Substitutions in a minibinder against a DUF35 domain-containing protein

The target is a bacterial DUF35 domain-containing protein: MPTNRLLPTPDADSKPFWDGCREHKLLFQKCASCGHVRWPAGVICPQCHGRDAQWIEARGQGVVYSYAIYHQAFHPAFKDNLPYVVAVVELAEGPMLLGNIVDCPQHDLRCDMAVQAAWDDVTAQCSLPKFRPLGP

The starting minibinder: MYQVRLDDGIITVEHDDETYTFPLADLPWQAIEEGLYATVVELDDGEVVHIMVTVDEDGDIDTVMAEAMVRRPRR

All structures and binding changes here are computer predictions, not measurements.

Round 1 puts tryptophan in place of the binder's Arg71 and glutamate in place of Arg72. Our model estimates that binding is essentially unchanged. In this loop, Trp71 settles against the target's Ser66, while Glu72 gives up the target's Tyr65 and a salt bridge to Asp112 and touches Cys111 instead. The binder's Arg74 takes over both lost partners and also pairs with Glu90, which may compensate. The parent, the best design so far, stays.

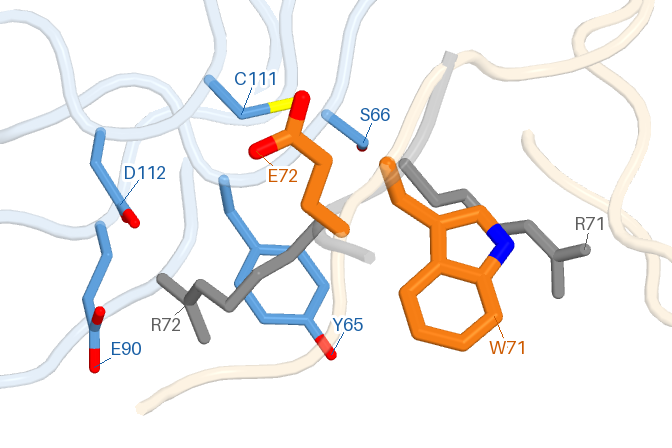
Tryptophan at 71 and glutamate at 72 near the target's Tyr65, Ser66 and Asp112, with old side chains gray, new ones orange and target residues blue. Here and below, any dashes link polar atoms that lie close in one sampled model; only those that persist from model to model count as bonds in the text.

In round 2, the predicted outcome for proline in place of Glu34 and glutamate in place of Arg71 is a gain. Pro34 keeps the loop's backbone hydrogen bond to the target's His75 and adds nonpolar contact with Val122, whereas Glu71 only grazes the target. Proline may also stiffen the loop, though its effect is not isolated. Both substitutions carry forward.

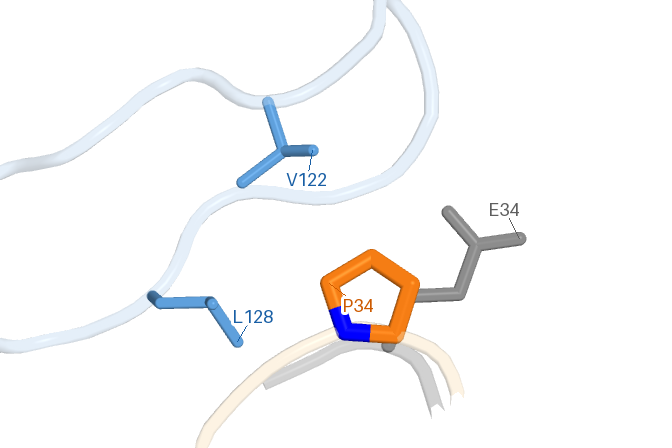
Proline at 34 with the target's Val122 and Leu128.

Round 3 tries methionine in place of Ile32 and leucine in place of Met52, both on strands. The variant is predicted to bind worse than the parent. Met32 stays on the target's Leu98 but trades Tyr84 for Val86, Gly99 and Asn100. Leu52 keeps the target's Tyr70 and loses Phe78. Reduced aromatic packing could matter, but either substitution may be responsible, and both are dropped.

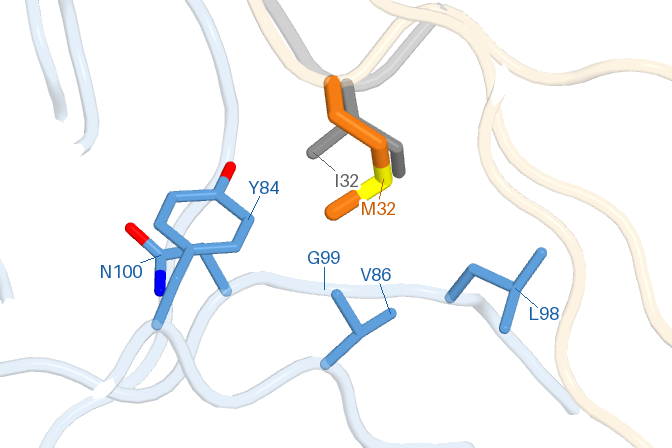
Methionine at 32 among the target's Tyr84, Val86, Leu98 and Asn100.

For round 4, tyrosine in place of Asp7 with isoleucine in place of Val70 has no clear predicted effect. Position 7 hardly reaches the target's Asn4 with either side chain. Ile70 repeats valine's packing and backbone hydrogen bond with the target's Tyr67, so the added bulk finds no new partner. Neither is kept.

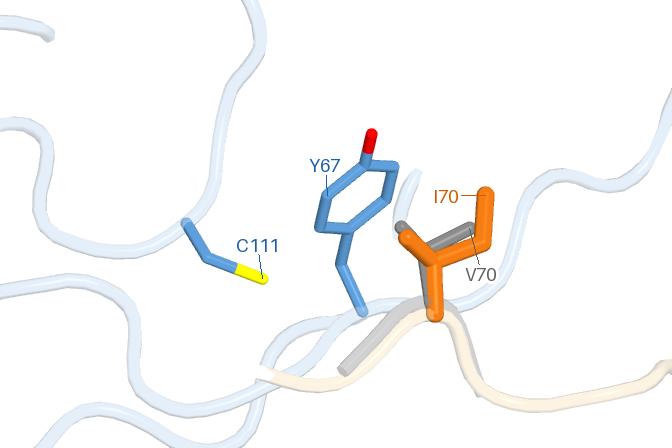
Isoleucine at 70 with the target's Tyr67 and Cys111.

In round 5, the model estimates that valine in place of Leu6 leaves binding about level. The shorter strand residue still rests on the target's Asn4 and adds a backbone hydrogen bond to it, without evident benefit. Leucine stays.

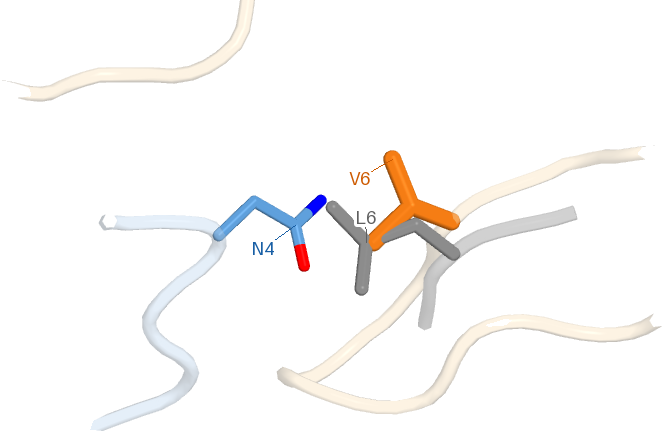
Valine at 6 with the target's Asn4.

Round 6 puts arginine in place of Met65, and the computed outcome is a wash. Arginine's long stem can lie against aromatic rings much as methionine does, and it keeps the target's Tyr70 and Phe74. The binder's Met52 picks up the target's Phe74, Tyr84 and Val86, yet the parent stands.

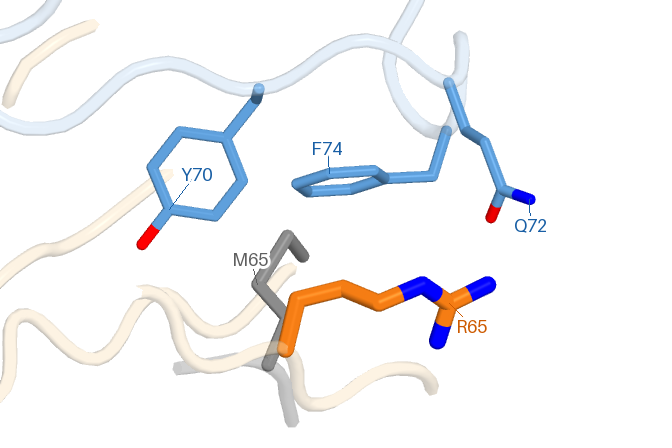
Arginine at 65 with the target's Tyr70, Gln72 and Phe74.

With phenylalanine in place of Pro34 and glycine in place of Val70, the round 7 variant falls below the parent in predicted binding. Both loop positions keep their backbone hydrogen bonds, but Phe34 loses the target's Val122 and Gly70 has no side chain to lay on Tyr67. The binder's His50 also shifts from the target's Tyr70 and Val86 toward Ser66 and Tyr67. Lost packing and looser loops are plausible causes, and the pair is discarded.

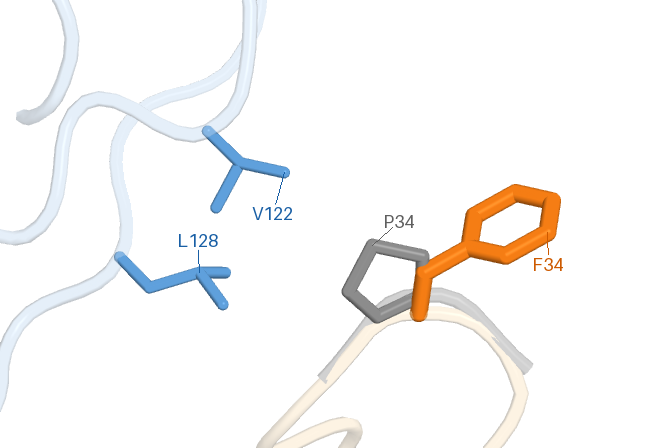
Phenylalanine at 34 with the target's Val122 and Leu128.

In round 8, valine in place of Ile61 with aspartate in place of Met65 is unfavorable in the prediction. Val61 preserves the loop's packing and backbone bond with the target's Asn4, and Asp65 still touches Tyr70 and Phe74. The binder's His50 loses its backbone bond to Tyr70. These contacts explain little, although a short, charged aspartate may suit aromatic neighbors poorly. The parent stays.

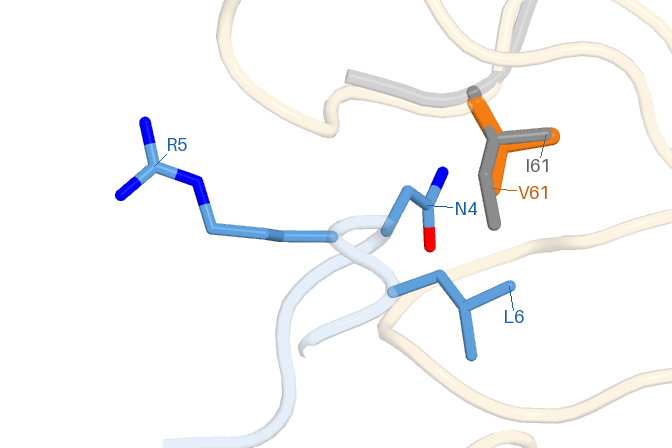
Valine at 61 with the target's Asn4, Arg5 and Leu6.

For round 9, the model estimates that threonine in place of Leu6 and glutamine in place of Asp60 make little difference to binding. Thr6 exchanges packing on the target's Asn4 for a backbone hydrogen bond. Neutral Gln60 lies against the target's Arg5 without aspartate's salt bridge, suggesting that this charge pair is dispensable here. Neither substitution is adopted.

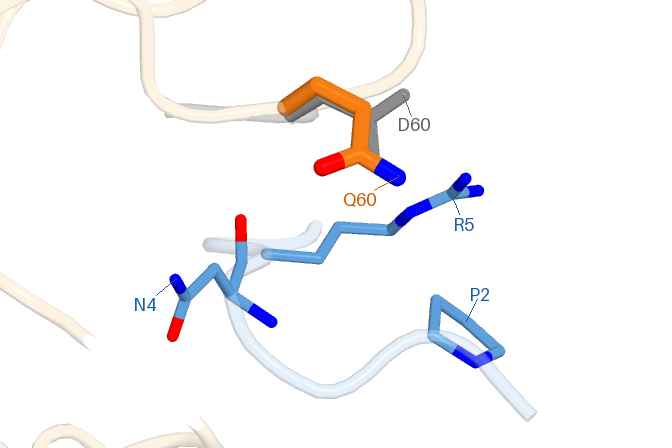
Glutamine at 60 with the target's Pro2, Asn4 and Arg5.

Round 10 puts valine in place of Met52, and the predicted outcome is a draw with the parent. Val52 retains the target's Tyr70 but not Phe78, and the binder's His50 lets go of Tyr70. New packing, including the binder's Leu36 on the target's Tyr84 and Ala38 on Leu98, may offset this. Losing Phe78 therefore need not explain round 3. Methionine stays.

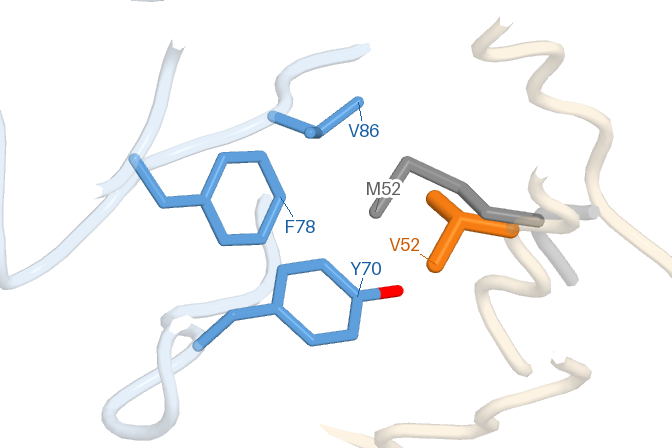
Valine at 52 with the target's Tyr70, Phe78 and Val86.

In round 11, the variant with methionine in place of Ala31 and arginine in place of Met65 is predicted to outperform the parent. Met31 offers the target's Trp18 a longer nonpolar side chain than alanine does. Arg65 keeps the target's Phe74 but leaves Tyr70, and the binder's Met52 and Thr54 also gather on Phe74. Arginine alone changes little in round 6, which points to Met31, by itself or in combination. Both carry forward.

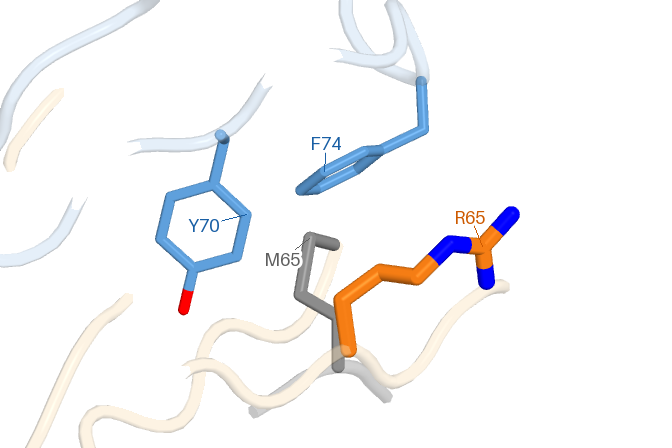
Arginine at 65 with the target's Tyr70 and Phe74.

Round 12 tests glutamate in place of Leu36 with tyrosine in place of Arg65, and the predicted effect is strongly unfavorable. Tyr65 stays on the target's Phe74 and hydrogen bonds to its backbone. Glu36 bonds to the target's Tyr84 but abandons leucine's packing on His75 and Phe78, while the binder's Glu33 loses His75, Ala77 and its own bond to Tyr84. A charge in this nonpolar strand position is the likelier culprit, though it is not tested alone. Both are dropped.

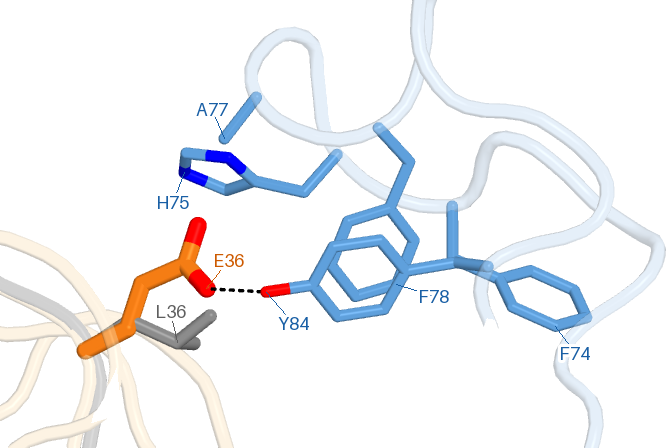
Glutamate at 36 with the target's His75, Phe78 and Tyr84.

In round 13, the model estimates that isoleucine in place of Leu36 and tryptophan in place of Tyr37 diminish binding. Ile36 keeps the target's His75 and Phe78, while the bulkier Trp37 moves from the target's Leu6 to Leu7 and Pro8. The binder's Asp8 and Pro34 lose their backbone bonds to the target's Asn4 and His75, respectively, hinting that the altered strand disturbs the fit on both sides. The parent stays.

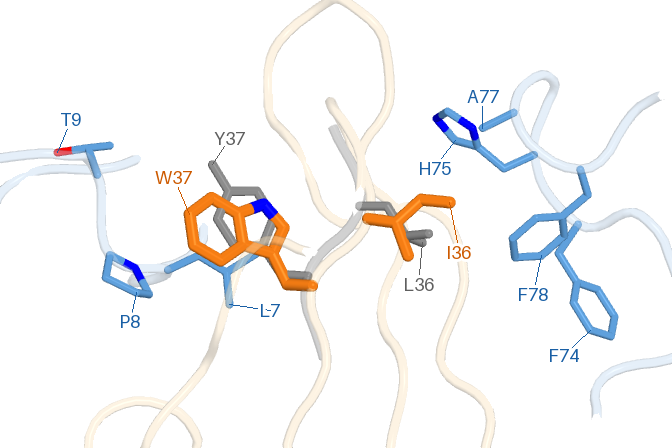
Isoleucine at 36 and tryptophan at 37 with the target's Leu7, Pro8, His75 and Phe78.

For round 14, the computed outcome of histidine in place of Pro28 and glutamate in place of Asp60 is an improvement. Proline has no consistent contact from this loop, whereas His28 reaches the target's Trp39 and Pro40. The longer Glu60 keeps the salt bridge to the target's Arg5 and also packs against it. The binder's Met31 and Tyr37 both gain the target's Thr9. The broader contact probably helps, though credit cannot be divided, and both substitutions join the parent.

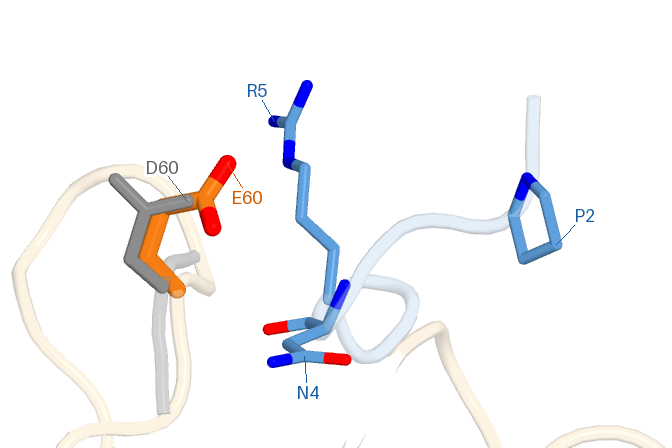
Glutamate at 60 with the target's Pro2, Asn4 and Arg5.

With serine in place of His50, the round 15 variant beats the parent in predicted binding. Ser50 keeps the strand's hydrogen bonding and packing with the target's Tyr70 but releases Ala68 and Val86, and the binder's Ile32 leaves the target's Val86 and Leu98. Lost contacts do not explain a gain; perhaps a small hydroxyl serves Tyr70 with less crowding than a ring. Serine carries forward.

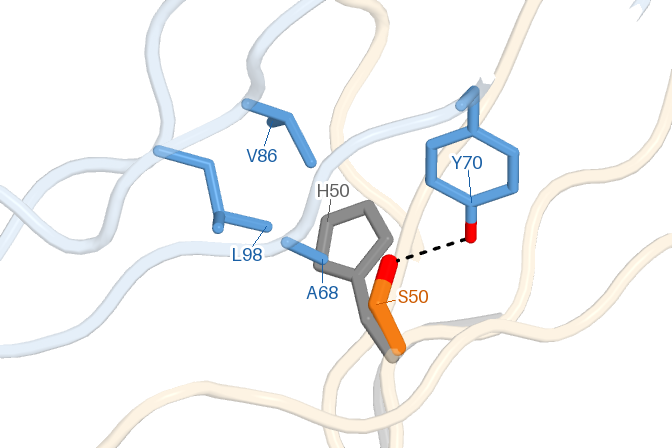
Serine at 50 with the target's Ala68, Tyr70, Val86 and Leu98.

In round 16, lysine in place of Ala38 with tyrosine in place of Glu67 is unfavorable for predicted binding. Alanine only brushes the target's Leu98, while Lys38 extends from its strand over Val86 and Leu98 and hydrogen bonds to Tyr70. The binder's Tyr67 rests on that same tyrosine, as glutamate does. Ser50 loses its packing and backbone bond there, so the larger side chains may be displacing it, and lysine brings charge to a nonpolar patch. Neither is kept.

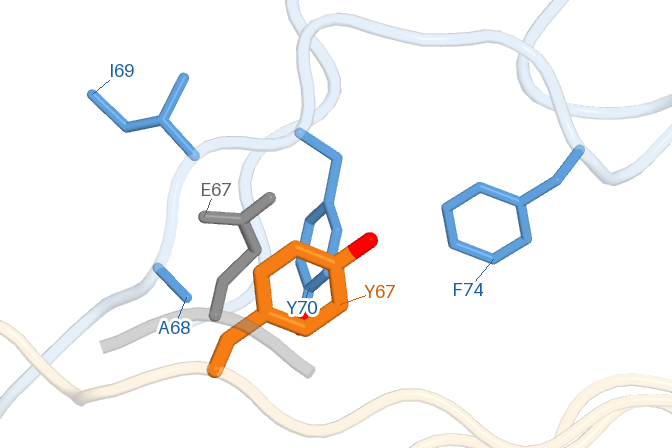
Tyrosine at 67 with the target's Ala68, Ile69, Tyr70 and Phe74.

The best design is the round 15 variant, predicted with a confident interface to bind far better than the start. It carries His28, Met31, Pro34, Ser50, Glu60, Arg65 and Glu71: MYQVRLDDGIITVEHDDETYTFPLADLHWQMIEPGLYATVVELDDGEVVSIMVTVDEDGEIDTVRAEAMVERPRR

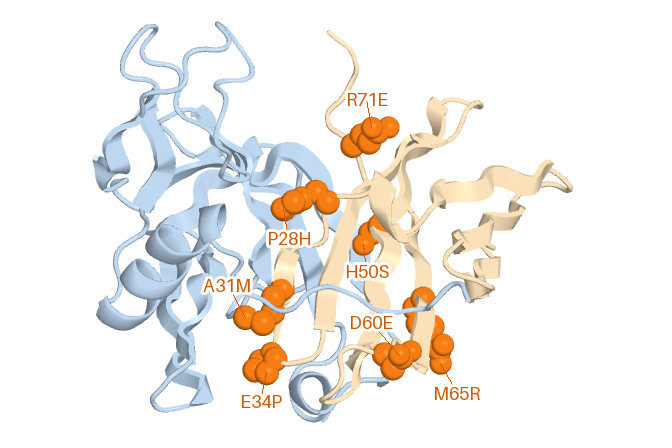
The final complex, with the target pale blue, the binder pale orange and side chains that differ from the start as orange spheres.

The predictions favor a binder that covers the target's Tyr70, Phe74, His75, Phe78 and Tyr84 without crowding them. That means leucine at binder position 36, a small hydroxyl at 50, methionine or valine at 52 and a long side chain at 65. The binder's Glu33 hydrogen bonds to the target's Tyr84 and pairs with Lys130, beside a proline at 34 that meets Val122.

Along the target's N-terminal stretch, the favored design has backbone bonds from binder positions 8, 9 and 58, 59 and 61, tyrosine at 37 and glutamate at 60. Methionine at 31 and histidine at 28 extend the contact to the target's Trp18 and Pro40. At the far edge, a branched nonpolar residue at 70 covers the target's Tyr67, and an arginine meets Glu90 and Asp112. Binder positions 6, 7 and 71 appear tolerant.

The predictions argue most strongly against glutamate at 36 combined with tyrosine at 65. They also caution against aspartate at 65, extra bulk at 34, 37, 38 or 67, methionine at 32 and glycine at 70, although each of these is seen only alongside another substitution.